Redesigning a nanobody against an archaeal DUF211 protein

The target was a DUF211 domain-containing protein from Archaea, possibly just one domain of it: MFIASYSKKHDVRHNVYIQRMVIDVLKPREVDIIEFSKALGSVDGINEVTTSVTEVDVKTETVKVTVKGSNIDFNIVMKVIEGYGAVIRSIDEVSVSK

The starting nanobody, numbered sequentially along its chain: EVQLVESGGGLVQAGGSLRLSCAASGSYTLGDFLRWYRQAPGKQRELVASILGGGNIRYVDSVKGRFTISRDNAENTLYLQMNSLKPEDTAVYYCWDLPLYTGNAEYWGQGTQVTVSS

Backbone model:
């Protein structure tokens, strides 16, 4: 097993998986929202991505990112978001089940 | 399982240069999120340079102007050109890739030692 991710320690409770998250993200304006959304949709365990622009500033856009899936790995989601130079400002909603 | 192989490390005098390479083995193709990290003895692994999604490049402040990250898609290789090396740059250097097309796997190289003598 490779060394655990650099993120905070995750609670590995049995049979409970993240199935939806709503994330407040500050995205650079030059980053294509379609490309950004497709990259998130390529993450294993994500079946649907909705990215809504909620605020536009000179250099950035605030976007509401909703990811839905069967077993969402937030560490990977975070790395993709940060991989575009975007900043997670908050996690506004998390839905877990099973 | 090792899928990235770094090379180009070694011993160099302060002020010298090295070029690190990170080659993907087999049919593995480098993704859009590429990074170099380094880890000095007794310290945490730190980010050095990134190629971001969309192609933009970022460096940690301590290496700006001295290090250049690049990629060659034809050779399927990531590079780090390190100029004006300082003893503080002494570390094991690792390449990192999150290709996404292979599931959620992130890939690390085995590391290559860079030692800068004063």
């Amino acid at each position: 097993m490779f060394i655990a991710s650099y993120s905070k320690k995750h609670d590995v409770r049995h049979n409970v998986y993240i199935q939806r998250m709503v994330i407040d993200v500050l995205k650079p304006r030059e980053v294509d929202i379609i490309e950004f959304s497709k990259a998130l949709g390529s993450v294993d365990g994500i079946n649907e991505v909705t990215t809504s622009v909620t605020e536009v500033d000179v250099k950035t856009e605030t976007v509401k990112v909703t990811v839905k899936g069967s077993n969402i790995d937030f560490n990977i989601v975070m790395k993709v978001i940060e991989g575009y130079g975007a900043v997670i400002r908050s996690i506004d909603e998390v839905s877990v089940s099973k | 399982e090792v899928q990235l192989v770094e090379s180009g490390g070694g011993l160099v005098q302060a002020g010298g240069s090295l070029r690190l390479s990170c080659a993907a083995s087999g049919s593995y193709t480098l993704g859009d999120f590429l990074r170099w990290y380094r880890q000095a003895p007794g310290k945490q692994r730190e980010l050095v340079a990134s190629i971001l999604g969309g192609g933009n490049i970022r460096y940690v402040d301590s290496v700006k102007g001295r290090f250049t990250i690049s990629r060659d898609n034809a050779e399927n290789t990531l590079y780090l050109q390190m100029n004006s090396l300082k003893p503080e740059d002494t570390a094991v250097y690792y390449c990192w890739d999150l290709p996404l097309y292979t599931g959620n796997a992130e890939y690390w190289g085995q590391g290559t030692q860079v030692t800068v003598s004063s």

All structures and binding effects here were computed, and none was measured.

The first step was G53->R in the binder's CDR2, where the glycine made a backbone-to-backbone hydrogen bond with target G83. For this mutation, the model expected binding to fall. It could not place the variant reliably on the target. Two backbones in such close contact may have left little room for arginine, and the starting design remained the baseline.

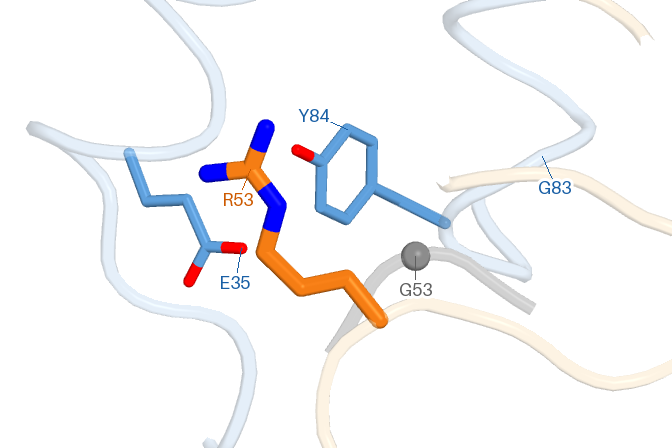
G53->R laid onto the baseline pose near target E35, G83 and Y84, with the old side chain gray, the new one orange and target residues blue. In every panel, a dashed line is a polar contact in that particular model; the text counts only contacts that most of the models share.

Next door, L52->M changed a binder leucine that rested against target G83. The predicted binding was about level with the baseline, though the variant's position on the target was uncertain. Methionine is a similarly sized hydrophobic residue, which might explain the tie. The leucine stayed.

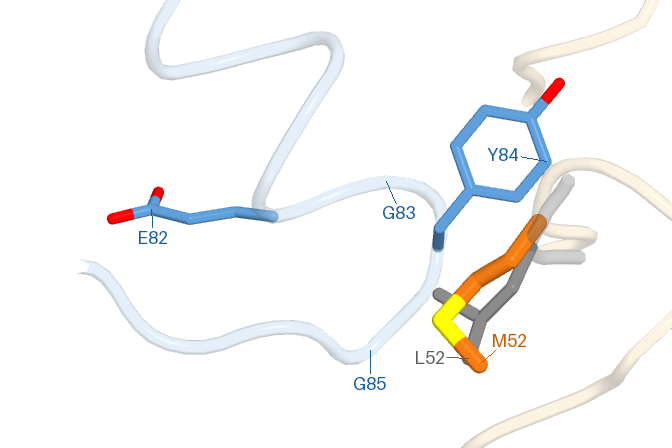
L52->M beside target E82, G83, Y84 and G85.

In CDR3, E106->D shortened a binder glutamate that lay against target K79 and formed a salt bridge with it. Computed affinity was essentially unaltered. Aspartate kept the salt bridge without the packing, and the backbone of binder G54 gained a hydrogen bond to target E35. Either acid apparently served to pair with the lysine, and E106 was retained.

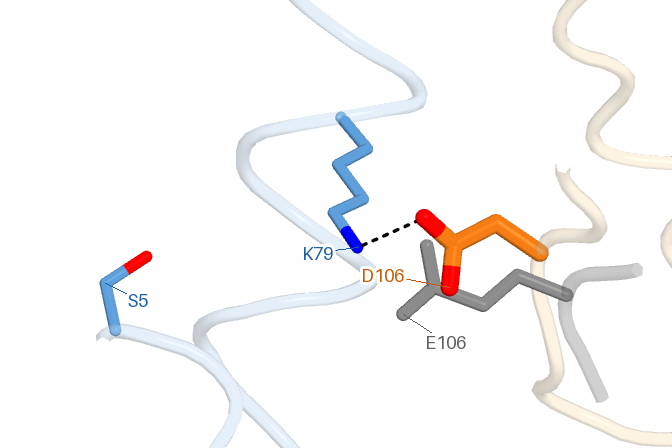
E106->D with target S5 and K79.

N104->K replaced a CDR3 asparagine that nestled against target V43, D44 and I76 and hydrogen-bonded to the D44 backbone. In the model, this variant seemed to bind less strongly than the baseline, and no dependable pose emerged. Lysine might look like a good partner for an aspartate, but the existing bond was to the backbone, which a short amide probably reached more neatly. The mutation was dropped.

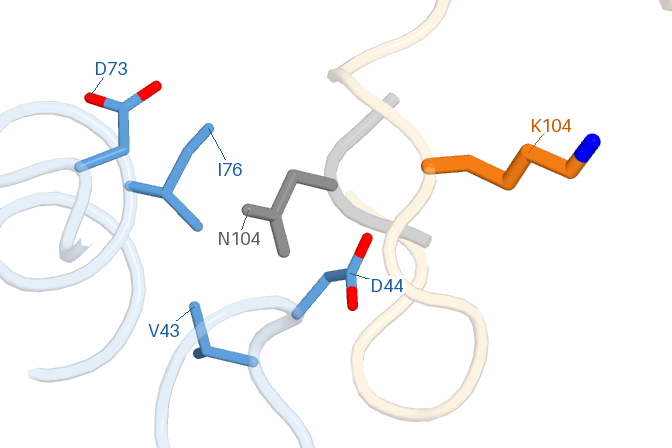
N104->K overlaid on the baseline pose among target V43, D44, D73 and I76.

L100->E put an acid in place of the CDR3 leucine touching target S42 and V80. The model expected binding to weaken and could not settle on an arrangement for the complex. Covering a charge with a largely nonpolar surface means stripping away its water with little in return, a likely cost here. L100 stayed.

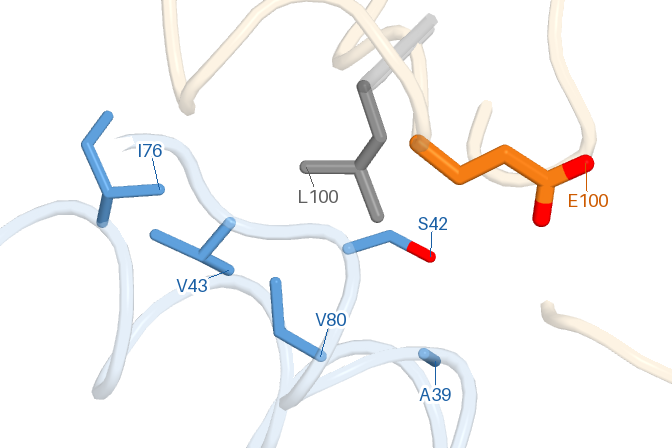
L100->E superimposed on the baseline pose near target A39, S42, V43, I76 and V80.

Back in CDR2, R58->Q altered a binder arginine that only grazed target G85. The computed verdict was no real change. Glutamine brushed G85 just as lightly, suggesting that neither side chain contributed much in this pose. The baseline kept its arginine.

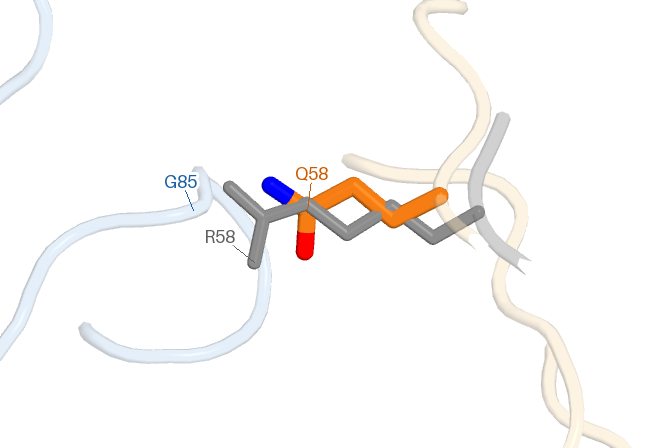
R58->Q next to target G85.

G53->D returned to the binder glycine whose backbone bonded with target G83. Predicted affinity declined, and the model again found no trustworthy pose. Since a positive and a negative side chain had both fared worse, the likelier issue was lack of room, or a loop shape that needed glycine's flexibility. G53 was kept.

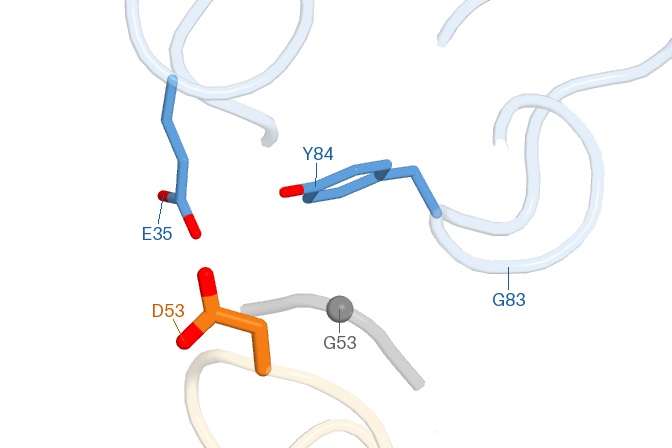
G53->D placed on the baseline pose near target E35, G83 and Y84.

R35->G removed a CDR1 arginine that made only glancing contact with target K79. This variant appeared to bind more strongly in the model, and it became the baseline.

The glycine made no steady contact itself, but the nanobody shifted on the target. Binder F33 left target G83 and picked up A39, binder S50 hydrogen-bonded to the G83 backbone, and binder N56 settled against target Y84. The backbone bond between binder G53 and target G83 was lost. Removing a bulky positive residue from beside a lysine plausibly eased crowding or repulsion and allowed the new fit.

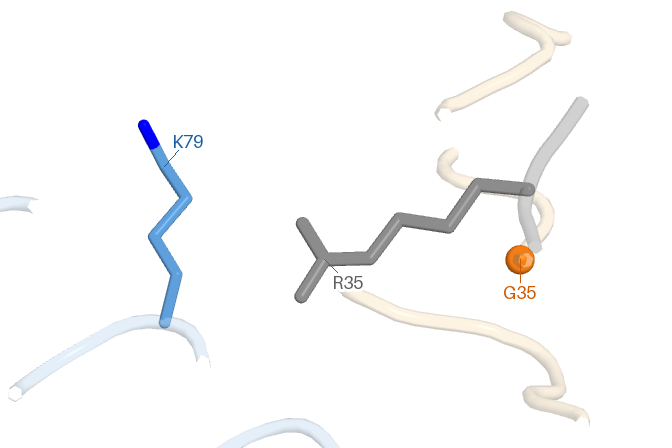
R35->G near target K79.

E106->Y swapped the binder glutamate, still packed and salt-bridged against target K79, for an aromatic ring. The model expected binding to fall sharply and gave no reliable placement. Tyrosine cannot offer a salt bridge at its usual neutral charge, and it may also have been too bulky. The glutamate stayed.

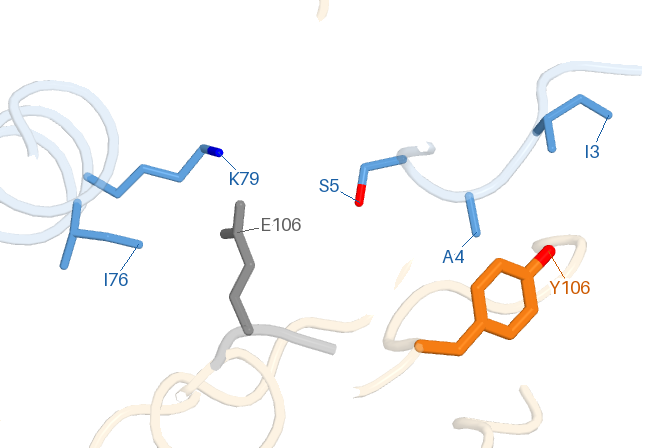
E106->Y laid onto the baseline pose near target I3, A4, S5, I76 and K79.

In CDR1, F33->N replaced a binder phenylalanine that now lay against target A39 and Y84. Predicted binding came out roughly unchanged. Asparagine had no lasting contact with the target, while binder L52 reached target V80 and binder Y101 lost its hydrogen bond to target S42. The leucine may have partly covered for the missing ring, which seemed less essential than its contacts implied. F33 remained in the baseline.

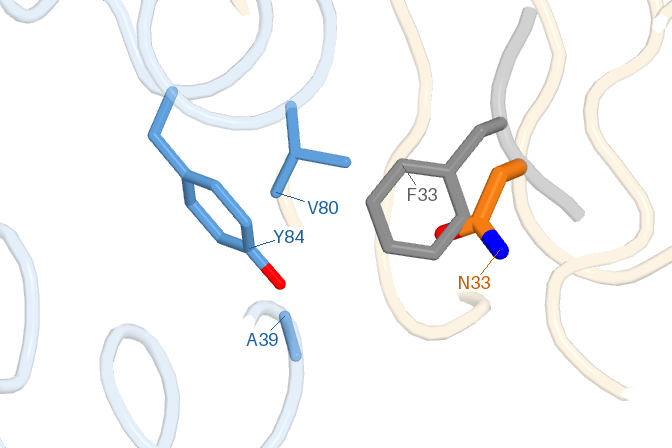
F33->N with target A39, V80 and Y84.

S50->K changed the CDR2 serine that hydrogen-bonded to the backbone of target G83. Computed affinity was severely compromised, and the pose became uncertain. A small hydroxyl can tuck in close to a helix backbone, where a long, charged lysine probably could not fit. The mutation was discarded.

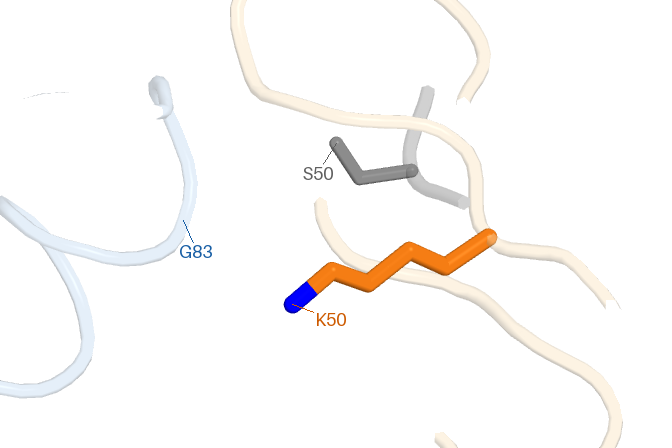
S50->K beside target G83.

E106->W tried tryptophan in place of the binder's salt-bridge partner for target K79. The variant seemed to bind far less strongly in the model, with no convincing pose, so it was set aside. Aspartate had been tolerated here while both aromatics did badly, which pointed to a need for negative charge, modest size or both.

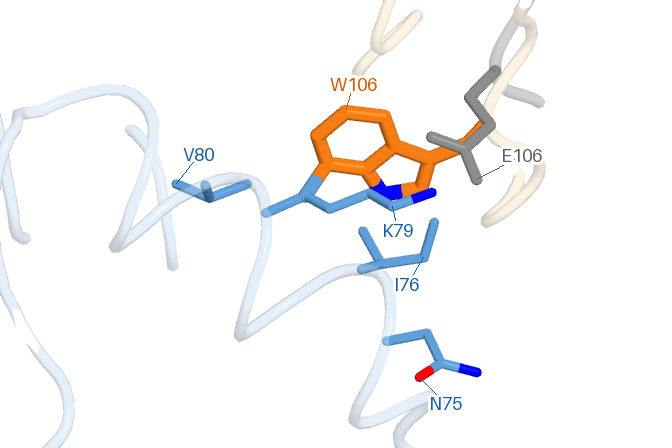
E106->W with target N75, I76, K79 and V80.

Y101->F removed the hydroxyl from a CDR3 tyrosine that both touched and hydrogen-bonded to target S42. The model expected binding to hold. The ring still rested on S42 without the bond, while binder F33 lost contact with target Y84 and binder N104 with target V43. The hydrogen bond was evidently worth little, perhaps because water could replace it. The baseline kept Y101.

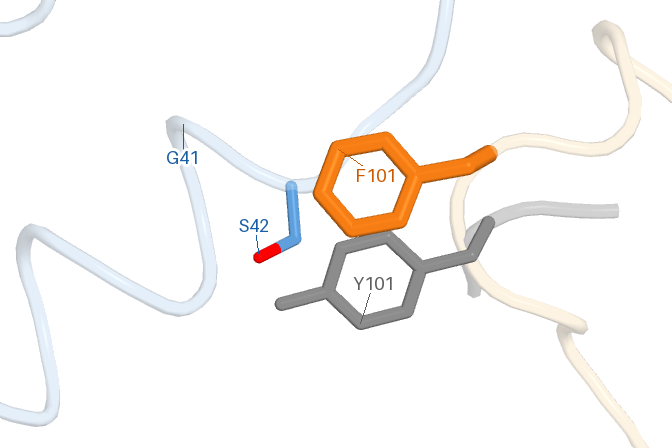
Y101->F near target G41 and S42.

R58->N revisited the CDR2 arginine, which in the shifted pose lay against target P28 and Y84 and formed a salt bridge with target E30. Predicted binding improved greatly, and this became the new baseline.

Asparagine gave up the salt bridge and sat against target Y84 and G85. Binder S50 gained packing against target G83, while binder Y101 came away from target S42. The shorter side chain may have let CDR2 sit more snugly at the end of the target helix, though the contacts hardly explain so large a gain. Glutamine had made no difference before the shift, so the benefit could depend on the pose, on asparagine's shorter reach or on both.

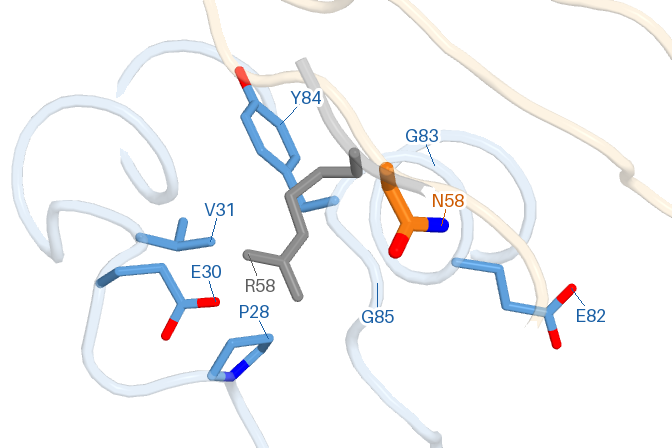
R58->N among target P28, E30, V31, E82, G83, Y84 and G85.

L52->N made a polar residue of the binder leucine that now contacted target G83 and Y84. Computed affinity dropped steeply. Asparagine held on to Y84 alone, and in CDR3, L100 lost target V43 and E106 lost its packing against target I76. An amide was probably a poor cover for this nonpolar patch, and the loosening appeared to spread. The mutation was not kept.

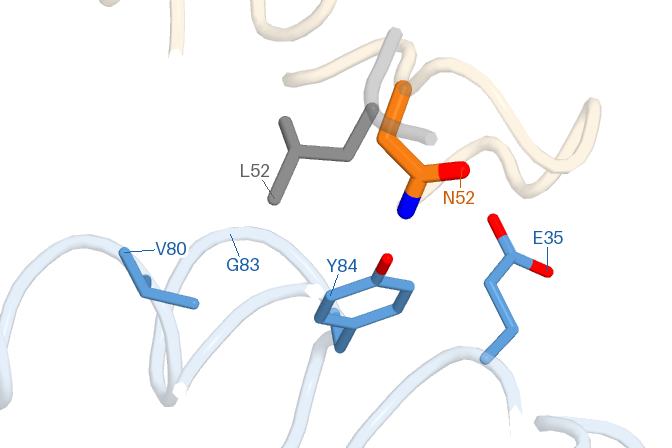
L52->N with target E35, V80, G83 and Y84.

L52->M was then tried on the current baseline, replacing the same leucine against target G83 and Y84. The model suggested that this variant bound more strongly, and it was carried forward. Methionine preserved those contacts and extended to target V80, likely helped by its longer, more flexible chain. The identical mutation had been neutral in the starting design, so its value apparently depended on the changes made since.

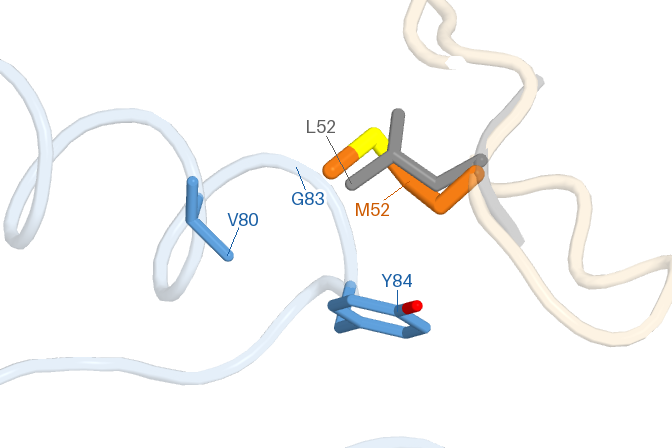
L52->M against target V80, G83 and Y84.

S50->F put a ring where the binder serine touched target G83 and hydrogen-bonded to its backbone. The model expected binding to fall. Phenylalanine still touched G83 but could not make the bond. Binder L47 gained contact with target E82, while binder E106 lost its packing on target K79. Taken with the lysine result, this suggested a site suited to a small hydrogen-bond donor, and S50 stayed.

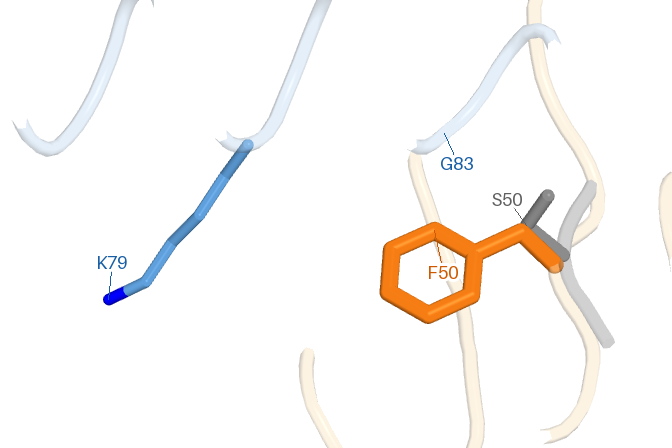
S50->F near target K79 and G83.

M52->S shrank the binder methionine that spanned target V80, G83 and Y84. Binding was predicted to weaken relative to the baseline. Serine reached only Y84, and the backbone of binder G53 lost a hydrogen bond to that residue. Binder F33 moved from target A39 to G83 and Y84, and binder L100 picked up A39, but this reshuffling seemingly could not replace the lost hydrophobic cover. M52 was retained.

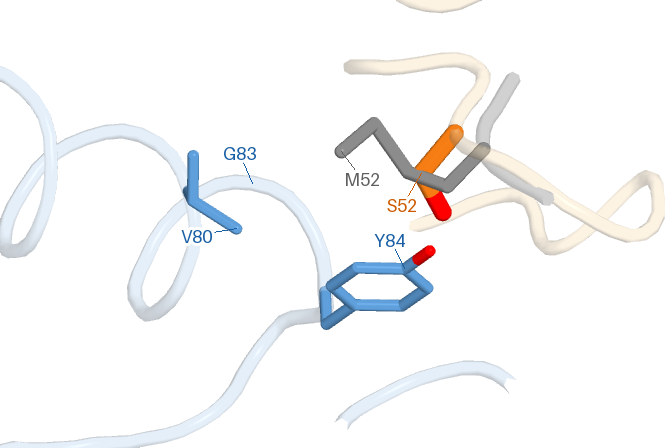
M52->S with target V80, G83 and Y84.

G103->D added an acid at a CDR3 glycine that just skimmed target D44. Computed affinity was about the same. The new residue made a backbone hydrogen bond to D44, but any benefit may have been offset by bringing like charges together. The glycine stayed.

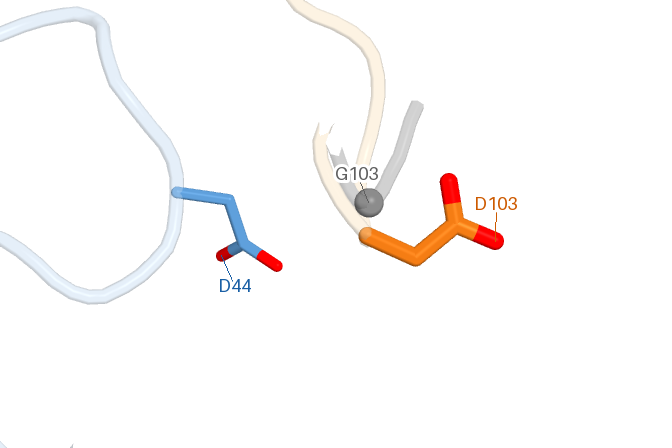
G103->D beside target D44.

The best design overall carried R35->G, R58->N and L52->M. It was predicted to bind far better than the starting nanobody, with a confidently modelled interface.

Its sequence was: EVQLVESGGGLVQAGGSLRLSCAASGSYTLGDFLGWYRQAPGKQRELVASIMGGGNINYVDSVKGRFTISRDNAENTLYLQMNSLKPEDTAVYYCWDLPLYTGNAEYWGQGTQVTVSS

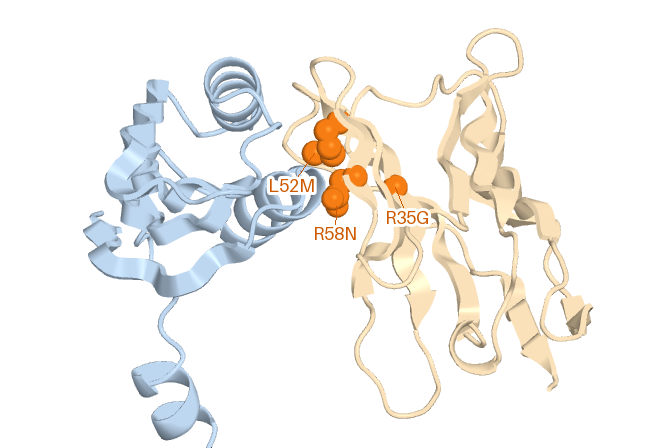
The final complex, with the target pale blue, the binder pale orange and side chains that differ from the start shown as orange spheres.

Taken together, the predictions favored a close fit along the target helix bearing I76, K79, V80, G83 and Y84. At the G83 end, they favored a long hydrophobic residue at binder position 52, a small hydrogen-bonding serine at 50, glycine at 53 and a compact asparagine at 58, with binder N56 also resting on target Y84. Glycine was preferred to arginine at binder position 35, near target K79.

In CDR3, the predictions favored an acid at 106 to pair with target K79, asparagine at 104 to bond with the target D44 backbone, and leucine at 100 against target S42. Binder W96 and W108 also packed on K79, and binder L98 on target I76, though these were never varied. Binder positions 33, 101 and 103 tolerated the changes tried. The choices the model disfavored were charges at binder positions 53 and 100, lysine at 104, large side chains at 50, small polar residues at 52 and aromatic rings at 106.